Student: Which surface of the target does this antibody Fv cover?

Tutor: Mainly a helical face mixing acidic and nonpolar side chains, plus neighbouring loops, on a DUF2203 domain-containing protein from a Candidatus Diapherotrites archaeon. All structures and binding effects here are computed, not measured.

Student: The target sequence is: MTRRYFTLAEAQRALPKVKLHLEKLMALQDEVIALSGVKVHAEQMDLTAHVLAININKRFHELSFKYYAELEAVTKLGVHIKDVSQGIVDFYSKLGEKDIMLCWQFDEPAILHYHTEEDGFEGRKPIQELNQKLAEEIRSLL

The starting design is: VH: QVQLVQSGAEVKKPGASVKVSCKASGYSDHYRPMHWVRQAPGQRPEWMGWIGALLLFSKYSQKFQDRVNLTRDTSASTVFMELINLRFEDTAIYYCIRRYLGFPWGQGTLVTVSS VL: EIVLTQSPLSLPVTLGQPASISCRSSQDVLPKNGNNSFNWFQQRPGQSPRRLIYKISNRDSGVPDRFSGSGSGTDFTLRISRVEAEDIGVYYCMQSKQLPLTFGQGTRLEIK

The predicted pose of the binder on its target:
């Protein structure tokens, strides 16, 4: 799948759909964790225990399928989920020829930060600095 | 930020029951799995159970499974923890916890069991 | 059930000095596949616990950089490079790899 690049405006418009999928991913991940590690051994099992074990496995796979369906939906939008539990999402964008990430964390009202791949979420900067850096780069070409 | 707001402190007699509410304030009213823990005076937090949002199932600690019930009122964005047959050792602060976005805890609900 | 054992349980420290808290788990608690499986919490007197560190070494938003986490597998450490008066409280490790969620016994940090 080729990398999709967003303008800030395109990323802002995509955000409501990304938010809905991310909310579901958070819930599904917690539910999958809730079911993980549950096992019933056959050596101590009657029919009721066997049916229980089958139902637990069936439910685990059902949740896992739903999780990956939501993940696929976000990925097909061209958006990169960096951390489900912290709600961190990156949109690839450009500053001149350089790759940057428009960075959003769940519950922020809009995309207000960016970073390079090297700086990551912890090194993200206000979006207002993009305009300053673009102006500086244009001047340097003159 | 999601804020978890719990119902107020309660004083109960042994053998009674208590029902503590937890409401998420903010815009995220959908898909809200919730954990419950309690903390007795001077003790570490102790997990009681969890209630899901999508497939509407719950998981309980073995210690509490016969006495705790977790329910949800989706229309009010509220989760409830009910503990029955209260004992003196159930005196504790009860917390709702959401796993995500910083692992936020409610403000806590003191339940005091005394005769 | 994953058991977490903290040491020390009481930690008197002089202001401005470093502090170190250990946590050992009974089972492997590795942060794989983007999942958060190991956390450090701070509980100040009269308050709900606040998360400091997630995924072993990642500081939460608003947590001072004097706090750091490290470790692997079953052995984990929380470090405070320079203890301040506001750091008084109880510190808990917590595993979130599986249910039940389990906590260490707590380490009470006190100023000498």
């Amino acid at each position: 799948m080729t990398r999709r690049y967003f303008t800030l405006a395109e990323a802002q418009r995509a955000l409501p759909k990304v938010k809905l999928h991310l909310e579901k991913l958070m819930a599904l991940q917690d539910e999958v964790i809730a079911l993980s590690g549950v096992k019933v051994h056959a050596e101590q099992m009657d029919l009721t225990a066997h049916v229980l074990a089958i139902n637990i496995n069936k439910r685990f796979h059902e949740l896992s399928f739903k999780y990956y369906a939501e993940l696929e939906a976000v990925t097909k939008l061209g958006v990169h989920i960096k951390d489900v539990s912290q709600g961190i999402v990156d949109f690839y964008s450009k500053l001149g020829e350089k790759d940057i990430m428009l960075c959003w964390q769940f519950d922020e009202p809009a995309i207000l930060h960016y970073h390079t791949e090297e700086d990551g979420f912890e090194g993200r900067k206000p979006i207002q600095e993009l305009n300053q850096k673009l102006a500086e780069e244009i001047r340097s070409l003159l | 930020q999601v804020q978890l707001v719990q119902s107020g402190a309660e004083v109960k007699k042994p053998g009674a029951s208590v029902k503590v509410s937890c409401k998420a304030s903010g815009y995220s009213d959908h898909y809200r799995p919730m954990h419950w823990v309690r903390q007795a005076p001077g003790q570490r937090p102790e997990w009681m159970g969890w209630i899901g949002a999508l497939l509407l199932f719950s998981k309980y600690s073995q210690k509490f499974q016969d006495r705790v019930n977790l329910t949800r009122d989706t229309s009010a964005s509220t989760v409830f923890m009910e503990l029955i047959n209260l004992r003196f050792e159930d005196t504790a602060i009860y917390y709702c916890i959401r796993r995500y976005l910083g692992f936020p805890w409610g403000q806590g609900t003191l339940v005091t069991v005394s005769s | 059930e994953i058991v977490l054992t903290q040491s020390p349980l009481s930690l008197p420290v002089t202001l401005g000095q470093p502090a170190s808290i250990s946590c050992r788990s009974s089972q492997d608690v590795l942060p794989k596949n983007g999942n958060n499986s190991f956390n450090w919490f701070q509980q100040r007197p009269g308050q709900s616990p606040r998360r400091l560190i997630y995924k072993i070494s990642n500081r939460d938003s608003g947590v001072p950089d004097r706090f750091s986490g490290s470790g692997s597998g079953t052995d984990f450490t929380l470090r405070i490079s320079r203890v301040e008066a506001e750091d008084i409280g109880v510190y808990y490790c917590m595993q979130s790899k599986q249910l039940p969620l389990t906590f260490g016994q707590g380490t009470r940090l006190e100023i000498k």

Tutor: Numbering runs sequentially along each chain, without an antibody scheme. Binder residues carry VH or VL; all others are the target's. Each variant is compared with the reference, the best design so far.

Student: How is binding affected by VH Tyr31→Trp with VH Gly52→Asn?

Tutor: Negatively, in the prediction. VH Tyr31 rests against the target's Glu23 and Lys24, while VH Gly52 grazes Glu31. Both replacements are larger and might crowd the helix, but the variant has no reliable pose to confirm that.

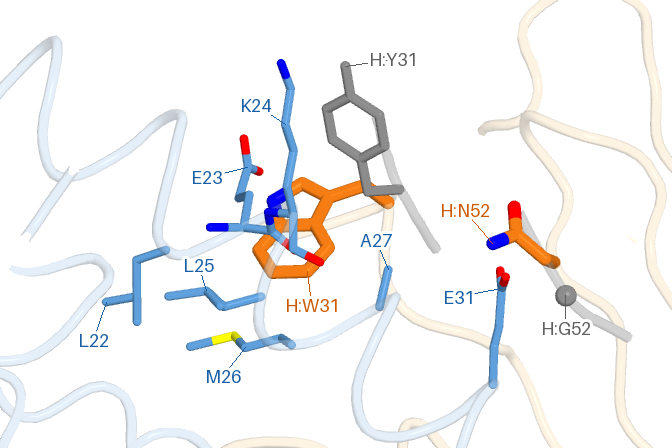
VH Tyr31→Trp and VH Gly52→Asn overlaid on the reference pose near Glu23, Lys24 and Glu31, with old side chains gray, new ones orange and target residues blue. Dashes in these pictures mark polar contacts in a single prediction; a bond that most other predictions lack is treated as absent in the text.

Student: Say whether VH Trp50→Leu with VH Phe57→Gln hurts or helps.

Tutor: It hurts predicted binding. VH Trp50 hydrogen-bonds to Asp30 and covers Glu31 and Ala34; VH Phe57 lies against Ala34, Leu35, Arg59 and Leu63. The variant's placement is uncertain, and losing either ring could be responsible.

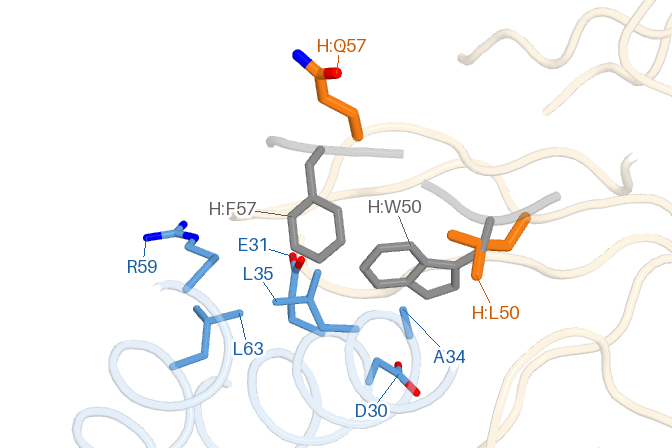
VH Trp50→Leu and VH Phe57→Gln beside Asp30, Ala34 and Leu63.

Student: Does the variant with VH Tyr31→Leu and VL Gly34→Tyr bind more tightly than the reference?

Tutor: No, about as tightly, as modelled, so the reference stays. VH Leu31 gives up the contacts with Glu23 and Lys24, while VL Tyr34 brushes Gln29 and VL Asn33 gains a hydrogen bond to Tyr68. These changes may cancel.

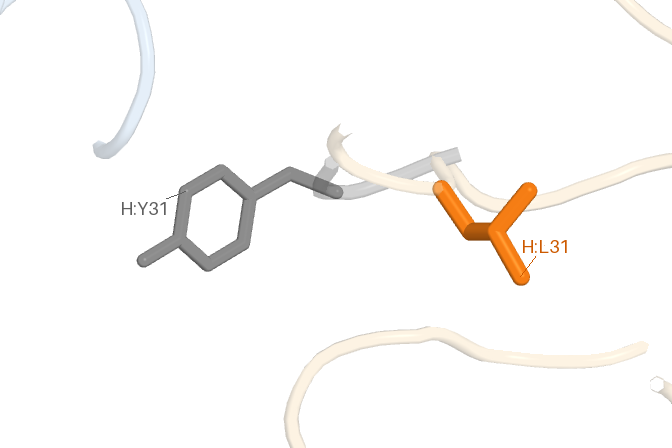
VH Tyr31→Leu, with the reference overlaid on the variant's pose.

Student: Do VH Tyr27→Val and VH Tyr100→Arg make a better binder?

Tutor: No, a worse one is predicted. VH Tyr27 contacts Lys19, and VH Tyr100 hydrogen-bonds to Gln29 and the backbone of Met26 and Asp30. Two aromatic rings disappear, but without a dependable pose the cause stays open.

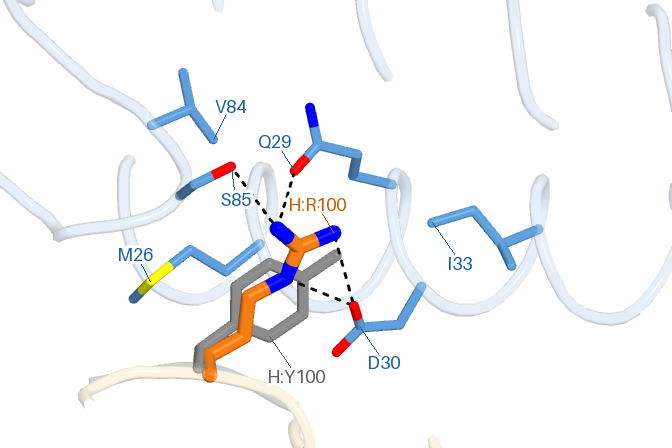
VH Tyr100→Arg near Met26, Gln29 and Asp30.

Student: Is it true that VH Pro33→Gln with VH Trp50→Tyr leaves binding unaffected?

Tutor: No, computed binding drops. VH Pro33 sits against Ala27 and Asp30, where VH Trp50 also reaches. Tyrosine may not reproduce tryptophan's fit, though the variant cannot be placed reliably and neither substitution is isolated.

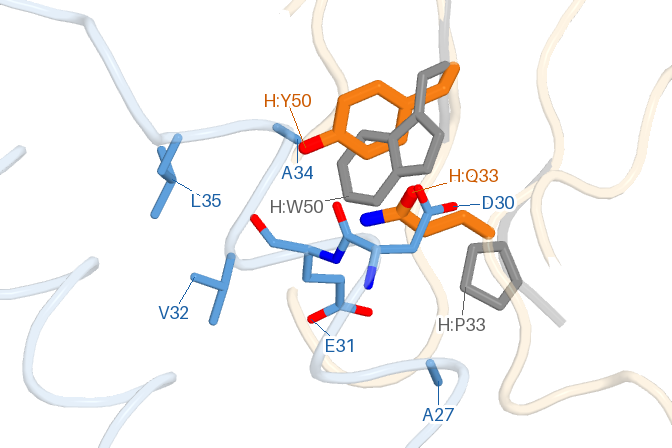
VH Pro33→Gln and VH Trp50→Tyr overlaid on the reference pose near Ala27, Asp30 and Ala34.

Student: Is VH Phe57→Gln with VH Lys59→Leu expected to keep, gain or lose binding?

Tutor: It is expected to gain, and both substitutions enter the reference. VH Gln57 drops the ring's contacts, while VH Leu59 trades a hydrogen bond to Ala34's backbone for packing against Ala34 and Val38, a nonpolar patch that plausibly suits leucine. VH Gln57 being tolerated here also casts suspicion on its earlier partner, VH Trp50→Leu.

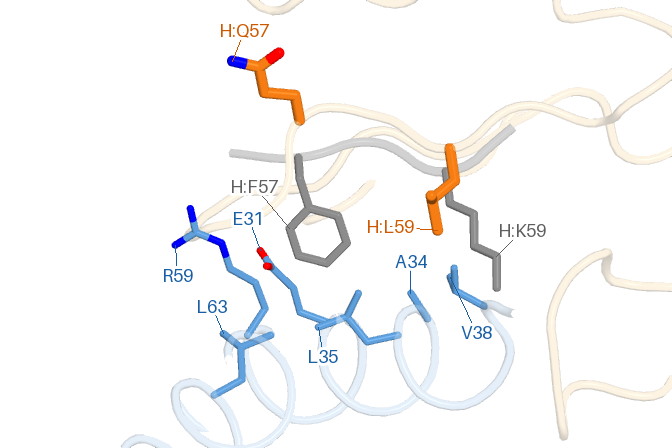
VH Phe57→Gln and VH Lys59→Leu beside Ala34, Leu35 and Val38.

Student: How do VH Pro33→Leu and VH Leu59→Lys affect binding?

Tutor: Very negatively, by prediction. The pair replaces the proline facing Ala27 and Asp30 and returns a charge to the position facing Ala34 and Val38. Lost nonpolar packing may contribute, but no trustworthy pose emerges.

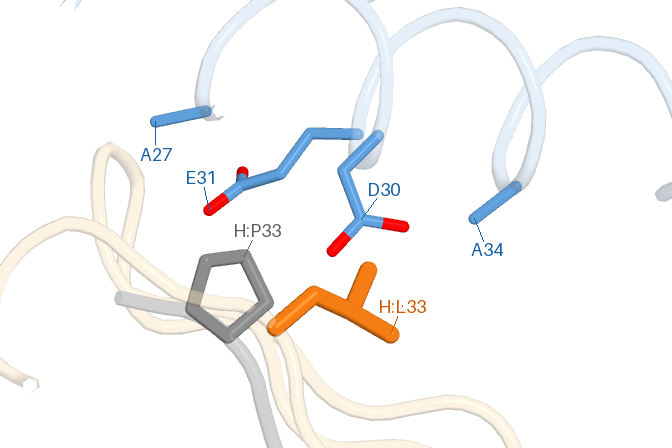
VH Pro33→Leu near Ala27, Asp30 and Glu31.

Student: Does VH Tyr27→Trp with VH Leu55→Tyr hurt or help?

Tutor: It helps predicted binding, and both are carried forward. VH Tyr55 keeps the backbone hydrogen bond to Glu31 and extends packing from Leu63 to Leu28 and Lys66. VH Trp27 only skims Glu23 and Phe106, whereas tyrosine lay against Phe106. The broader coverage by VH Tyr55 is a likely explanation, although contacts elsewhere change too.

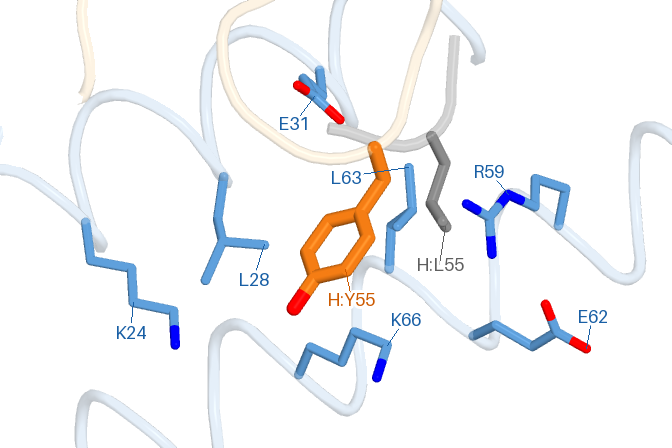
VH Leu55→Tyr among Leu28, Glu31, Leu63 and Lys66.

Student: With VH Tyr31→Met, VH Ala53→Arg and VH Leu101→Ile, is binding tighter?

Tutor: No, far weaker in the model. VH Met31 makes only glancing contacts, and VH Arg53 merely retains the backbone bond to Glu31. VH Ile101 loses Met26, Phe106 and a backbone hydrogen bond with Ser85, perhaps because it branches nearer the main chain. VH Trp50 also leaves Asp30, so the damage may be shared.

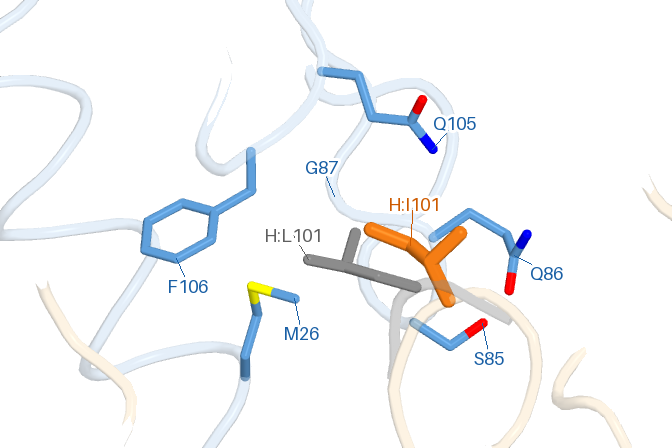
VH Leu101→Ile near Met26, Ser85, Gln86 and Phe106.

Student: Do VH Trp27→Tyr, VH Pro33→Ile and VH Tyr55→Ile improve the binder?

Tutor: No, it is predicted to be much worse. In a shifted pose, VH Tyr27 regains Phe106 and VH Ile33 meets Asp30 and Glu31, but VH Ile55 exchanges Leu28 for Glu62. Hydrogen bonds from VH Ser28 to Glu23 and VH Trp50 to Asp30 vanish. The losses apparently outweigh the gains.

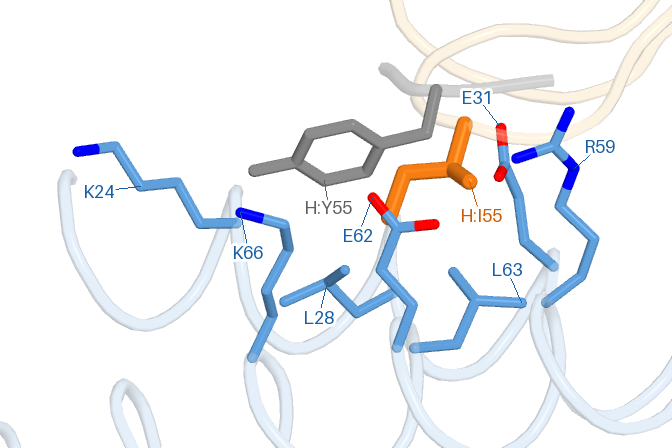
VH Tyr55→Ile beside Leu28, Glu62, Leu63 and Lys66.

Student: Is it true that VH Gly26→Glu with VL Asn35→Glu leaves binding unchanged?

Tutor: Yes, essentially, as computed, and neither is kept. VH position 26 grazes Asp107 either way. VL Glu35 replaces a hydrogen bond to Gln29 with faint contacts to Gln29 and Ile33, suggesting that bond matters little.

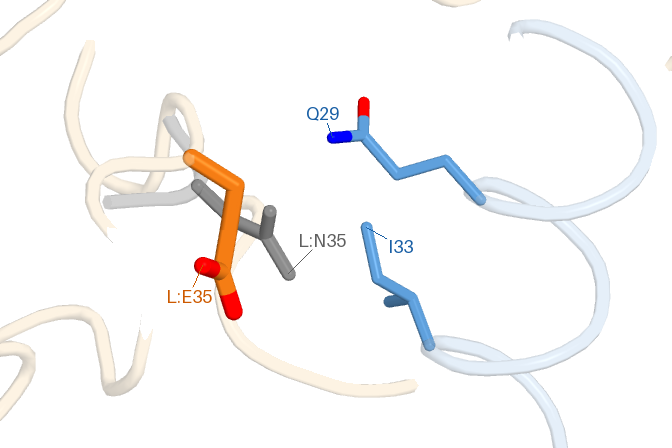
VL Asn35→Glu beside Gln29 and Ile33.

Student: Should VH Tyr55→Asp with VH Arg99→Tyr keep, gain or lose binding?

Tutor: A large loss is expected. The pair removes the ring covering Leu28, Leu63 and Lys66, and VH Arg99's salt bridge to Asp30. Aspartate near Glu31 could add repulsion, though the variant's pose is too uncertain to tell.

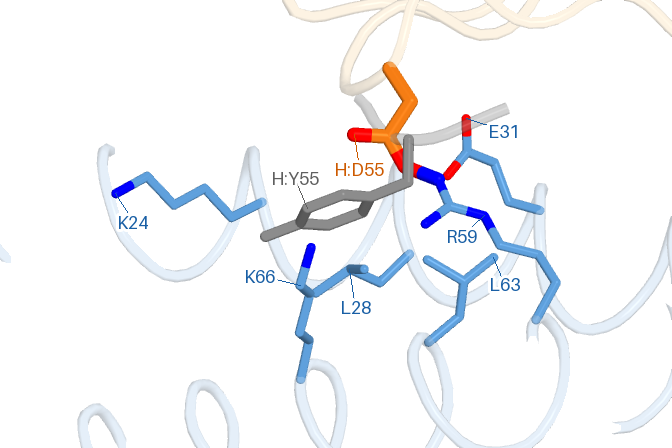
VH Tyr55→Asp near Leu28, Glu31 and Leu63.

Student: How does binding respond to VH Asp29→Arg with VH Leu54→Phe?

Tutor: Negatively, in the model. VH Arg29 loses a faint contact with Glu23. VH Phe54 holds Ala27 and the Glu31 bond but loses Leu28, while VH Tyr31's packing and VH Leu56's backbone bond to Glu31 disappear. The bulkier ring may unsettle this loop.

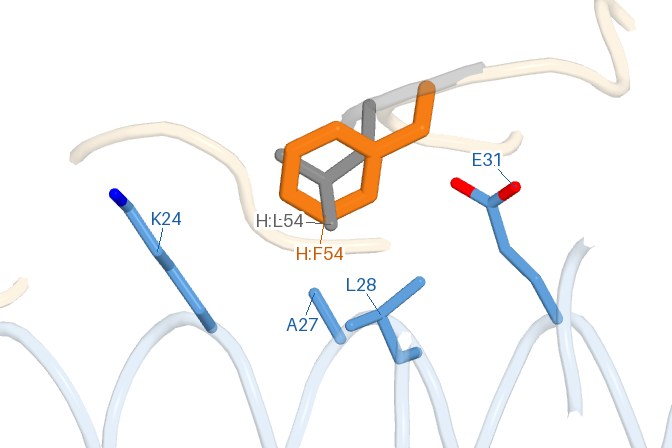
VH Leu54→Phe beside Ala27, Leu28 and Glu31.

Student: Say whether VH Leu101→Lys with VL Leu99→Phe helps or hurts.

Tutor: It hurts, by prediction. VH Lys101 keeps the Ser85 bond and hydrogen-bonds to Phe106's backbone, but stops packing against Met26 and Phe106. VL Phe99 adds Ile33 to its Ala34 contact, while VH Tyr100 loses hydrogen bonds to Gln29 and Asp30. Lysine may be a poor substitute for nonpolar packing here.

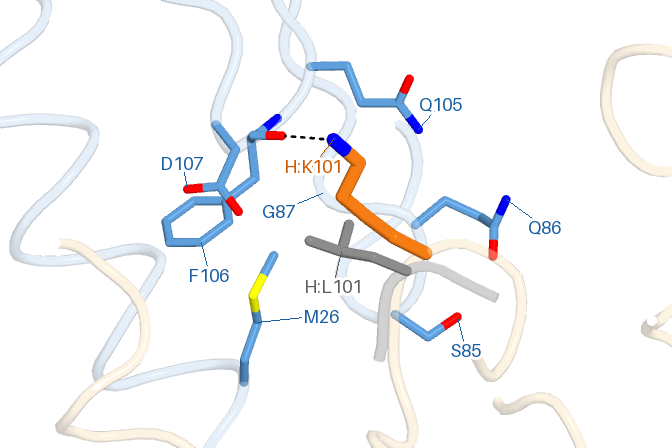
VH Leu101→Lys near Met26, Ser85 and Phe106.

Student: Does the variant with VH Leu56→Asp and VL Asn35→Tyr bind more tightly?

Tutor: No, predicted binding is about equal, so the reference stands. VH Asp56 abandons Glu31, Leu35 and Leu63, while VL Tyr35 swaps a hydrogen bond for packing against Gln29 and Ile33. That packing and a new bond from VH His35 to Asp30 may compensate.

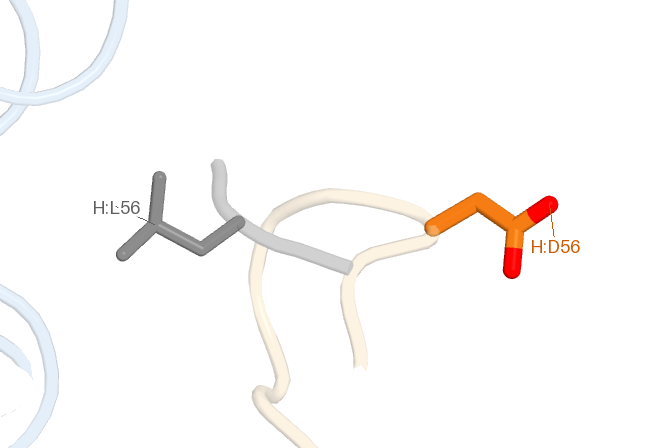
VH Leu56→Asp, with the reference overlaid on the variant's pose.

Student: Do VH Tyr31→Arg, VH Pro33→Leu and VH Tyr100→Ser make a better binder?

Tutor: Yes, in the prediction, and all three join the reference. The pose shifts. VH Arg31 and VH Ser100 make only light contacts in place of the tyrosines' packing, but VH Leu33 lies across Asp30, Glu31 and Ala34, its backbone hydrogen-bonding to Asp30. VH His30 now reaches Glu23 and Phe106, and VH Arg32 reaches Met26.

VH Leu33 fares badly alongside VH Lys59 in the earlier variant, so context seems to matter. Removing the tyrosines may let the loops reseat, but no substitution can take sole credit.

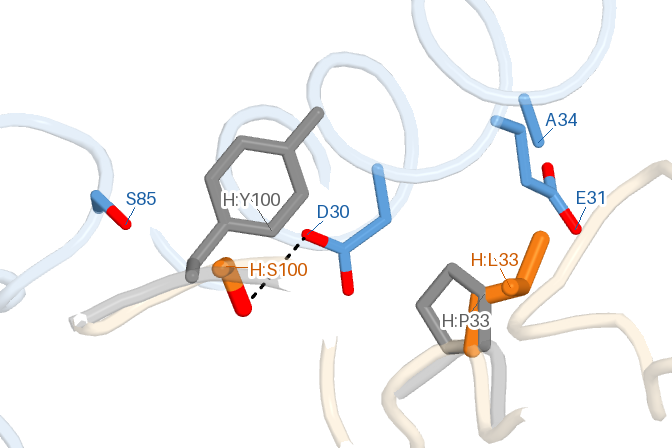
VH Pro33→Leu and VH Tyr100→Ser near Asp30, Ala34 and Ser85, with the earlier binder overlaid on the variant's pose.

Student: Would VH Tyr55→Ile, VH Arg99→Thr and VL Gln98→Tyr leave binding unaffected?

Tutor: No, modelled binding drops. The pose moves, and VH Ile55 touches only Arg59, losing Leu28, Leu63, Lys66 and its backbone bonds. VH Thr99 trades Ile33 for a hydrogen bond to Asp30, and VL Tyr98 leaves Lys39 to graze Gly37. Reduced packing is a plausible cause.

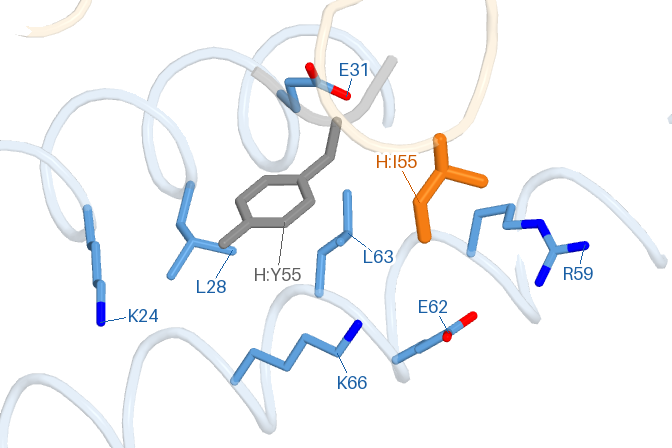
VH Tyr55→Ile among Leu28, Arg59, Leu63 and Lys66.

Student: Which design is best overall?

Tutor: The one carrying VH Tyr27→Trp, Tyr31→Arg, Pro33→Leu, Leu55→Tyr, Phe57→Gln, Lys59→Leu and Tyr100→Ser, all in VH. It is predicted to bind far better than the start, with a confidently modelled interface.

Its sequence is: VH: QVQLVQSGAEVKKPGASVKVSCKASGWSDHRRLMHWVRQAPGQRPEWMGWIGALYLQSLYSQKFQDRVNLTRDTSASTVFMELINLRFEDTAIYYCIRRSLGFPWGQGTLVTVSS VL: EIVLTQSPLSLPVTLGQPASISCRSSQDVLPKNGNNSFNWFQQRPGQSPRRLIYKISNRDSGVPDRFSGSGSGTDFTLRISRVEAEDIGVYYCMQSKQLPLTFGQGTRLEIK

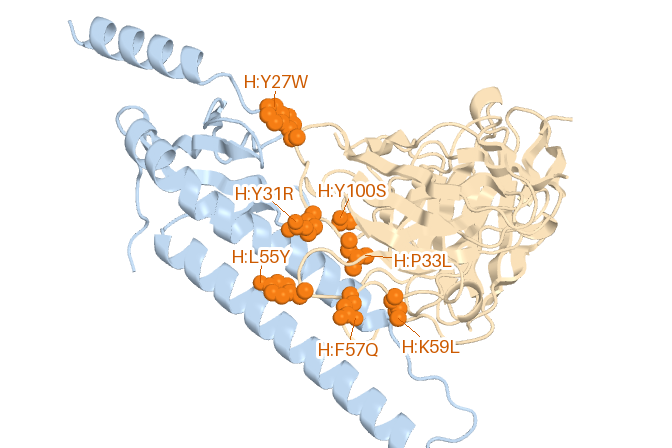
The final complex, target pale blue and binder pale orange, with side chains that differ from the start as orange spheres.

Student: What does this target want from a binder?

Tutor: The predictions favor backbone hydrogen bonds from VH positions 53 to 56 onto Glu31, surrounded by nonpolar packing. They favor tyrosine at VH 55 across Leu28, Leu63 and Lys66, tryptophan at VH 50 over Ala34 and Val38, and leucines at VH 54 and VH 101. In the final pose, VH Leu33 covers the helix and VH Arg32 forms a salt bridge with Asp30.

They disfavor variants that remove the ring at VH 55, shrink VH 50, enlarge VH 54, or put isoleucine or lysine at VH 101. Because substitutions always come in groups, each preference is an inference, and one that may change with the pose.